User: An isoleucine on a helix of my target lies against two aromatic side chains of a designed nanobody. The target is a RelE/ParE family toxin from a type II toxin-antitoxin system of Clostridia.

Target sequence: MMKLQINPEVIKDIAEIKRYICEELDSPIAADRIAKKIVSSYKKLKNAPFIGAPLDSIIDVKTDYRFLVCGNYLIFYKVKHDVISVYRVMNGRRDYCRQLFGTSFTQIDDNEDVSDVSQN

Starting nanobody: QVQLVESGGGMVQPGGSLRLSCAASGFTFSETYMSWVRRAPGKGPEWVSTINPKGSRKSYADSVKGRFTISRDNAKNTLYLQMNSLKPEDTALYYCATFSETGDTFTDHWGQGTQVTVSS

How do they fit together?

Reply: Every structure and binding change here is a computational prediction rather than an experimental observation. Numbering is sequential along each chain and follows no antibody convention.

That isoleucine is target I58, met by binder Y33 in CDR1 and F99 in CDR3. F99 also covers target strand residues F67 and V69. In the binder's framework, P45 and W110 rest against target I51, while W47 lies on target A53 and P54 and forms a backbone hydrogen bond with target F50.

User: What happens in the binder's CDR2 with T to I at position 50 and S to E at position 56?

Reply: This variant is predicted to bind worse than the start. Binder T50 rests on target S57, whereas the larger isoleucine only grazes A53, S57 and I58. Position 56 has no lasting contact either way. The pose shifts: binder P45 gains target A48, F99 leaves target I58, and CDR3 loses hydrogen bonds to target R93 and Y96. Either replacement could be responsible.

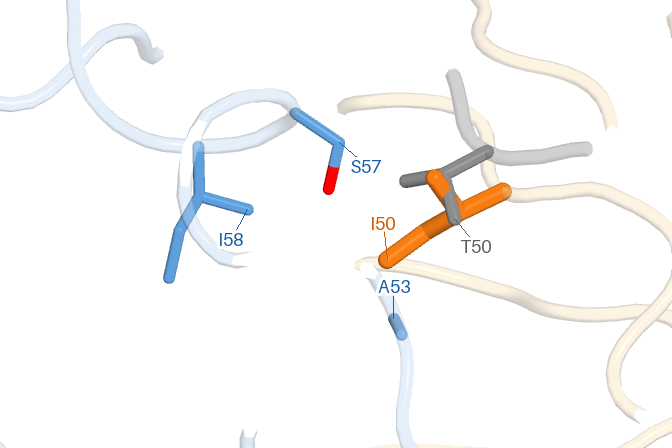
T to I at position 50 near target A53, S57 and I58, with the old side chain gray, the new one orange and target residues blue. These views use one predicted model apiece and draw its polar contacts as dashes; the text goes by what most predictions agree on, which may be fewer bonds.

User: And F to Y at position 99?

Reply: It is computed to be strongly unfavorable, and no reliable pose emerges. The phenylalanine sits among target I58, F67 and V69, all nonpolar, so the added hydroxyl may be buried without a hydrogen-bonding partner.

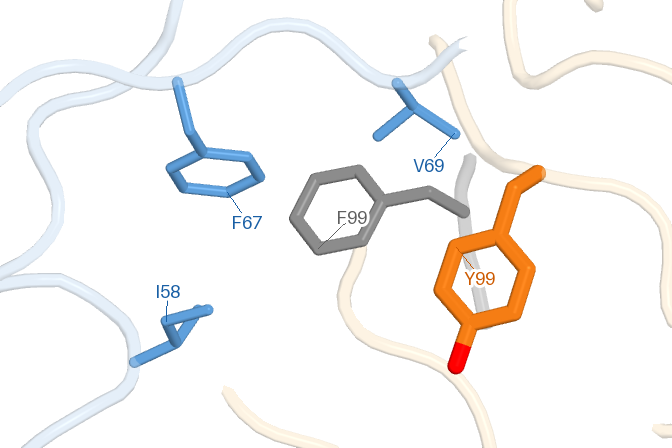
F to Y at position 99, overlaid on the earlier pose, with target I58, F67 and V69.

User: What about S to H at position 56 with R to N at position 57?

Reply: The variant is expected to be a much weaker binder than the start, and its placement is uncertain. Binder S56 has no steady partner, but R57 hydrogen-bonds to the backbone of target I59. Asparagine may be too short to do that, though the histidine could also contribute.

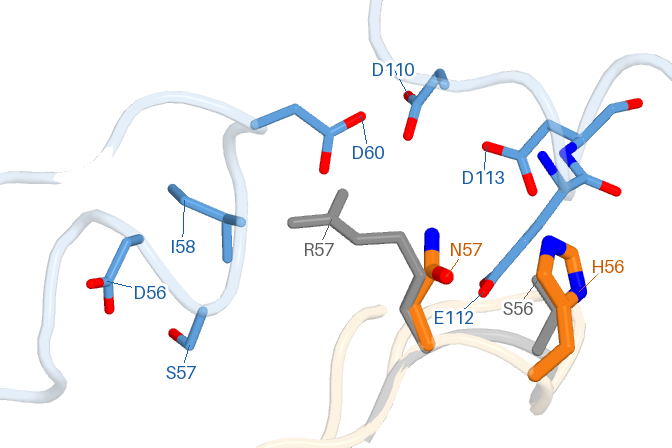
S to H at position 56 and R to N at position 57, overlaid on the earlier pose, near target D56, S57 and D60.

User: How does F to Y at position 106, in CDR3, fare?

Reply: It underperforms badly in silico, so the start remains the running best. Binder F106 lies against target N72, L74 and G92. The hydroxyl may fit poorly there, but without a dependable pose that is a guess.

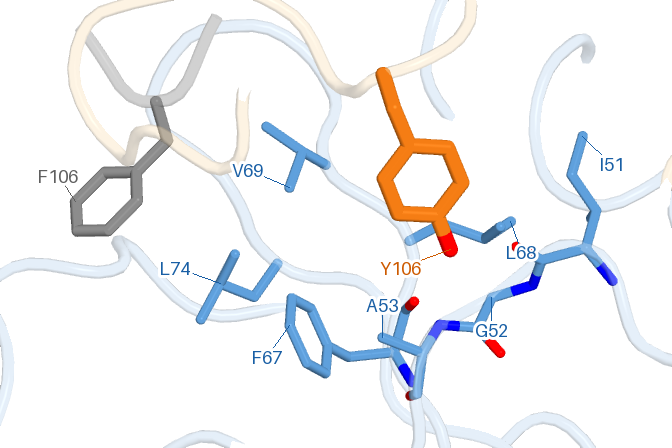
F to Y at position 106, overlaid on the earlier pose, with target F67, V69 and L74.

User: Staying in CDR3, what of T to S at position 102 with T to R at position 105?

Reply: The pair is predicted to bind better, and both replacements enter the running best. Binder position 102 gains a light touch on target N72, and position 105 loses one. Binder E101 also gives up its hydrogen bond to target Y96, and F106 its packing against target N72. These contacts do not explain the gain.

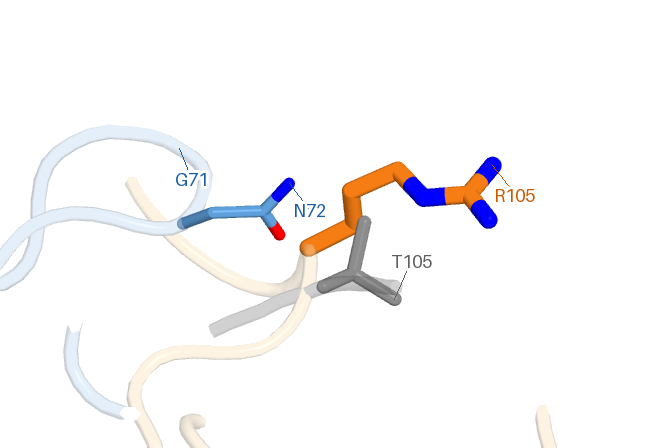
T to R at position 105, with target G71 and N72.

User: What does R to K at position 57 do?

Reply: It underperforms the running best in silico. Binder R57 now hydrogen-bonds to the backbone of target D56. Lysine bonds to the target backbone at D56 and I59, lies against S57 and forms a salt bridge with D60. The loss is unexplained, a reminder that more contacts need not mean better predicted binding.

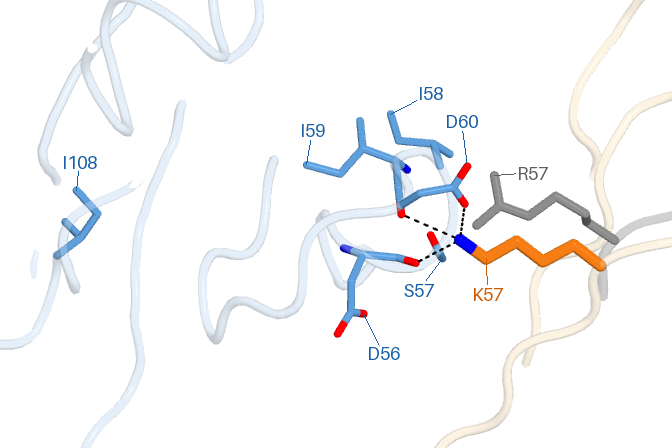
R to K at position 57, with target D56, S57, I59 and D60.

User: And R to L at position 57 with D to W at position 108?

Reply: Together they are computed to be very unfavorable, with no trustworthy pose. Leucine's side chain cannot donate arginine's hydrogen bond to target D56. Binder D108, in CDR3, only skims target K37 and V69, and the effect of its replacement cannot be separated out.

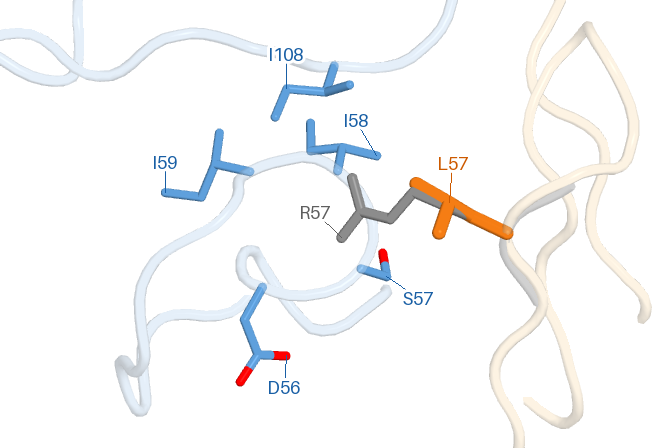
R to L at position 57, overlaid on the earlier pose, with target D56, S57 and I59.

User: What about S to A at position 102?

Reply: That variant is expected to be a weaker binder. The faint contact with target N72 disappears, while binder R57 gains packing against target I108. The serine hydroxyl may help shape the loop, but the contacts say little.

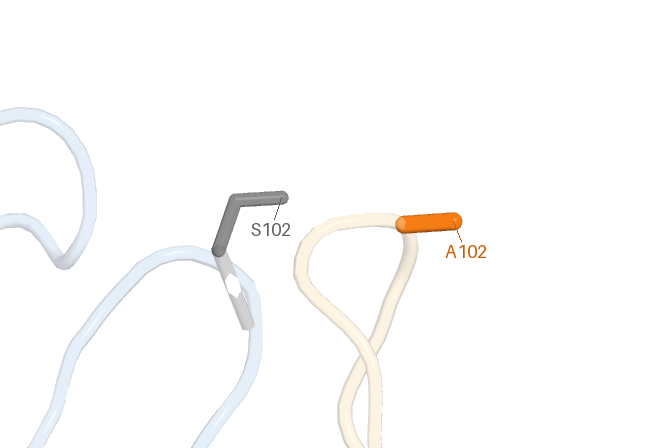
S to A at position 102, with the old binder laid onto the new pose.

User: How about P to H at position 53, in CDR2?

Reply: It is predicted to bind far worse. Proline sits against target D109, whereas histidine merely brushes target E112. Proline also restricts the backbone, so replacing it may loosen CDR2.

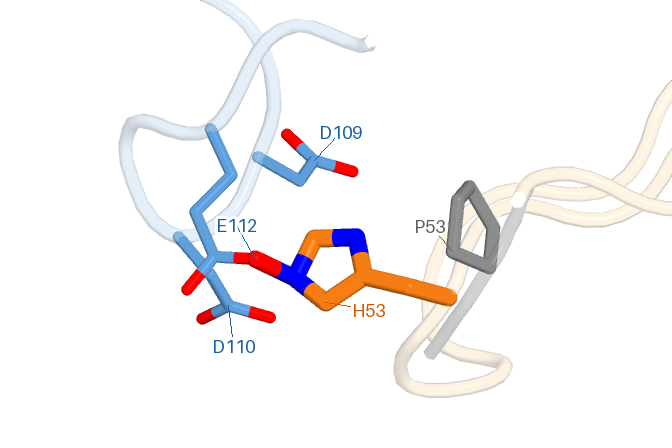
P to H at position 53, with target D109, D110 and E112.

User: What follows from N to G at position 52 and F to H at position 99?

Reply: The variant underperforms severely in silico and cannot be placed with confidence. Binder N52 only grazes target D109, while F99 covers target F67 and V69. A polar histidine probably suits that greasy surface poorly, though glycine could also make CDR2 too flexible.

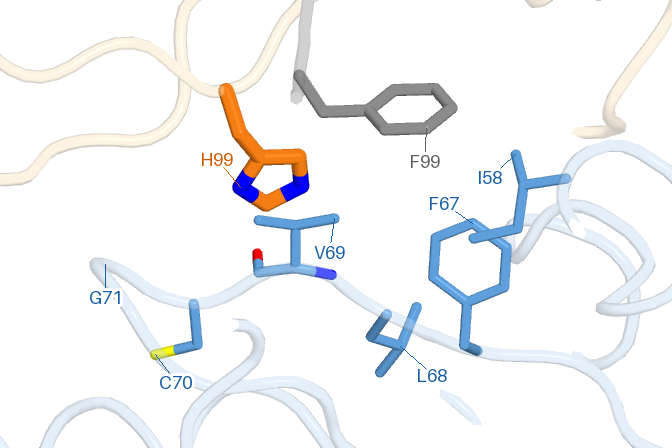
F to H at position 99, overlaid on the earlier pose, with target I58, F67 and V69.

User: And R to L at position 57 paired with T to Y at position 107?

Reply: A much weaker binder is expected, with its pose unresolved. Leucine again removes the group that bonds to target D56. In CDR3, tyrosine adds bulk where T107 lightly meets target V69 and G71, so either change may matter.

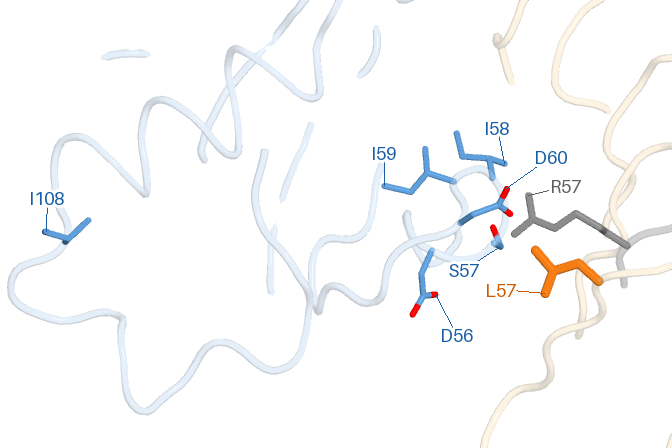
R to L at position 57, with target D56, I59 and D60.

User: What does E to L at position 101, in CDR3, do?

Reply: It outperforms the running best in silico and is carried forward with S102 and R105. Glutamate hardly reaches target Q107, whereas leucine settles against target I58, plausibly extending the nonpolar cover given by binder Y33 and F99. In this design, binder R57 also bonds to the target backbone at D56, S57 and I59 and forms salt bridges with target D60 and D109.

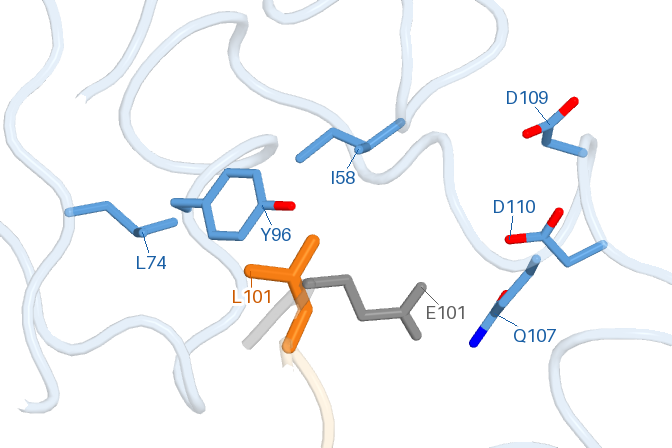
E to L at position 101, with target I58, L74, Y96 and Q107.

User: What about R to Q at position 57 with F to L at position 106?

Reply: This combination is computed to be unfavorable. Neutral glutamine trades arginine's hydrogen bonds and salt bridges for glancing contacts with target D56, S57 and D60. Leucine loses F106's slight contact with target G71 and N72. Losing arginine seems the likelier cause, although it is not isolated.

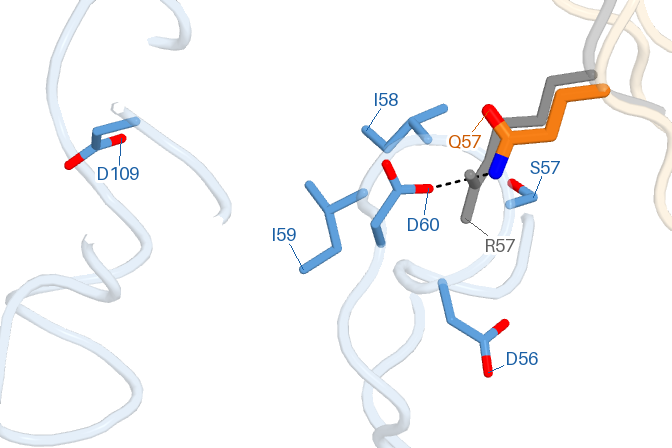
R to Q at position 57, with target D56, S57, D60 and D109.

User: And F to W at position 106?

Reply: It is predicted to bind about as well as the running best, which keeps F106. The pose shifts, and where phenylalanine skims target G71 and N72, tryptophan lies against target I58, F67, V69, L74 and G92. The rearrangement may offset any benefit from burying the larger ring.

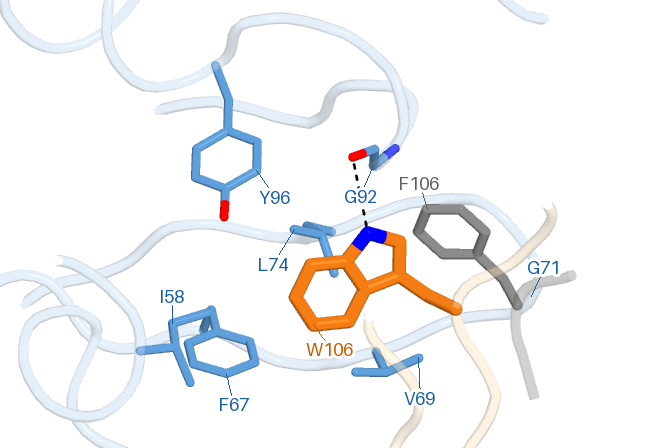
F to W at position 106, with target I58, F67, V69, L74 and G92.

User: How do S to H at position 59 and D to W at position 108 fare together?

Reply: The variant is expected to be a weaker binder. In CDR2, histidine keeps serine's contact with target S57 and adds packing and a backbone hydrogen bond at target D56. Tryptophan rests on target V69, which aspartate only grazes. These closer contacts leave the decline unexplained.

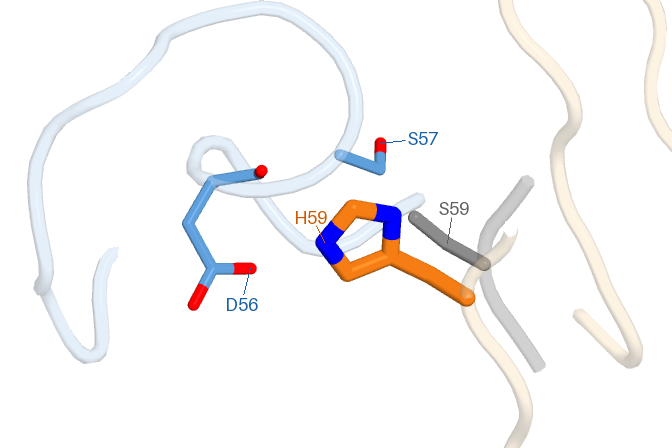
S to H at position 59, with target D56 and S57.

User: What of D to Q at position 108?

Reply: It is computed to be roughly neutral and is not kept. Glutamine drops the negative charge and sits more firmly on target V69, which suggests that this contact adds little.

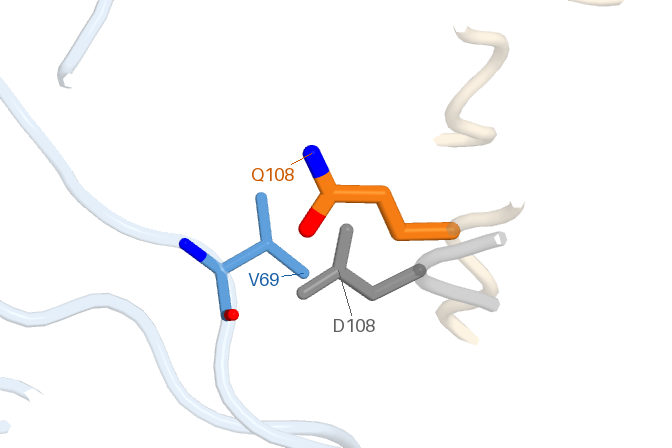
D to Q at position 108, with target V69.

User: And F to A at position 106?

Reply: It about matches the running best in silico and is not adopted. Alanine nestles against target N72, where phenylalanine only brushes G71 and N72. The ring appears dispensable in this design, so the earlier tyrosine result may reflect its hydroxyl or the different CDR3 around it.

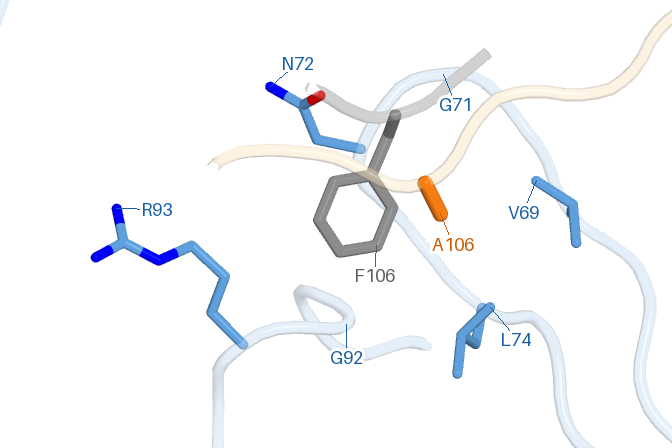
F to A at position 106, with target G71, N72, L74 and G92.

User: In CDR1, what happens with E to N at position 31 and Y to L at position 33?

Reply: The variant is predicted to bind much worse, and its position on the target is unclear. Binder E31 has no stable contact, but Y33 lies against target I58. Leucine may fail to reproduce that broad aromatic face, though neither replacement is tested alone.

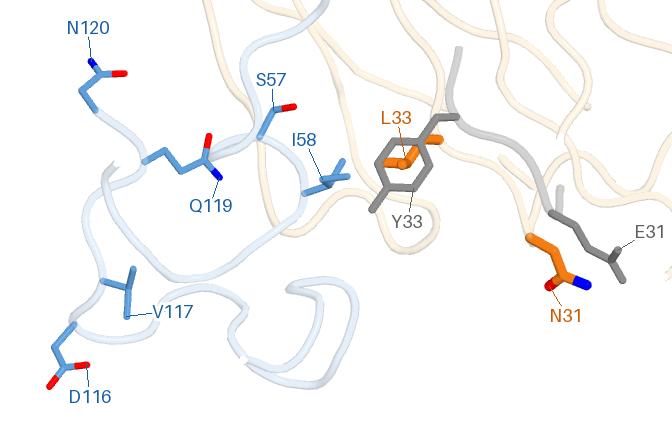
E to N at position 31 and Y to L at position 33, overlaid on the earlier pose, near target S57, I58 and D116.

User: What about K to H at position 54 with R to E at position 57?

Reply: They are computed to be highly unfavorable, yielding no credible pose. Binder K54 lies against target D113, and R57 pairs with target D60 and D109. Swapping these positive side chains for a mostly neutral one and a negative one probably turns attraction into repulsion.

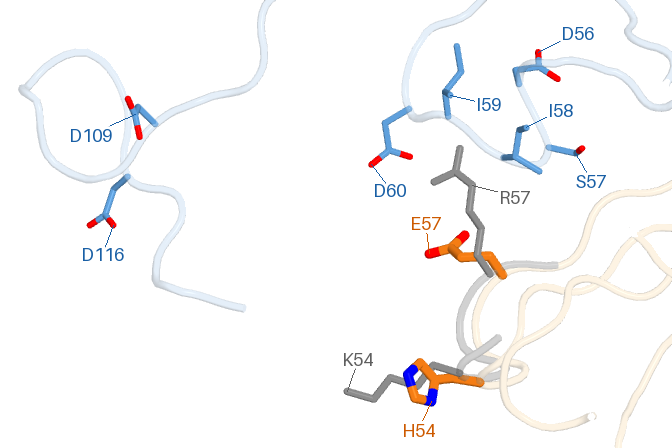
K to H at position 54 and R to E at position 57, overlaid on the earlier pose, near target D56, D60, D109 and D116.

User: Which design is best overall?

Reply: It carries E to L at position 101, T to S at position 102 and T to R at position 105. It is expected to be a much stronger binder than the start, and its interface is modelled with confidence.

Final sequence: QVQLVESGGGMVQPGGSLRLSCAASGFTFSETYMSWVRRAPGKGPEWVSTINPKGSRKSYADSVKGRFTISRDNAKNTLYLQMNSLKPEDTALYYCATFSLSGDRFTDHWGQGTQVTVSS

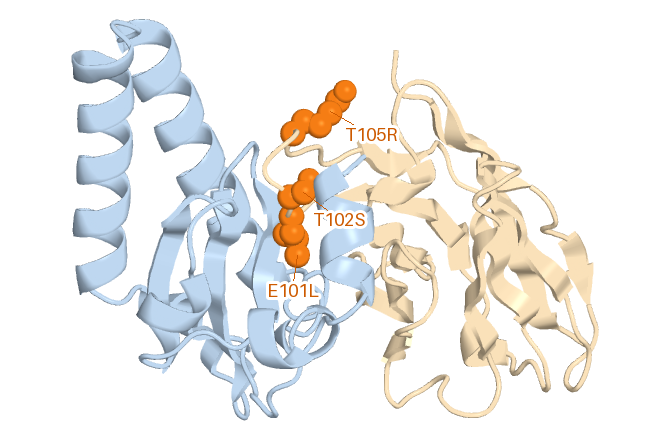
The whole final complex, with the target pale blue, the binder pale orange and side chains that differ from the start as orange spheres.

User: What does this target want from a binder?

Reply: The predictions favor nonpolar cover over target I58, F67 and V69, supplied by the binder's aromatic Y33 and F99 and aliphatic L101. Beside that patch, they favor arginine at binder position 57, whose long, positive side chain reaches both the target backbone and its acidic D60 and D109. Even lysine falls short there.

They also favor keeping binder P53 and S102. Framework P45, W47 and W110 hold the target loop around F50 and I51, though no variant tests them. Binder positions 106 and 108 allow some variety in the final design, but extra packing there brings no predicted gain.

The predictions argue against more polar rings at position 99, against removing positive charge from CDR2 and, at least in the starting design, against tyrosine at position 106.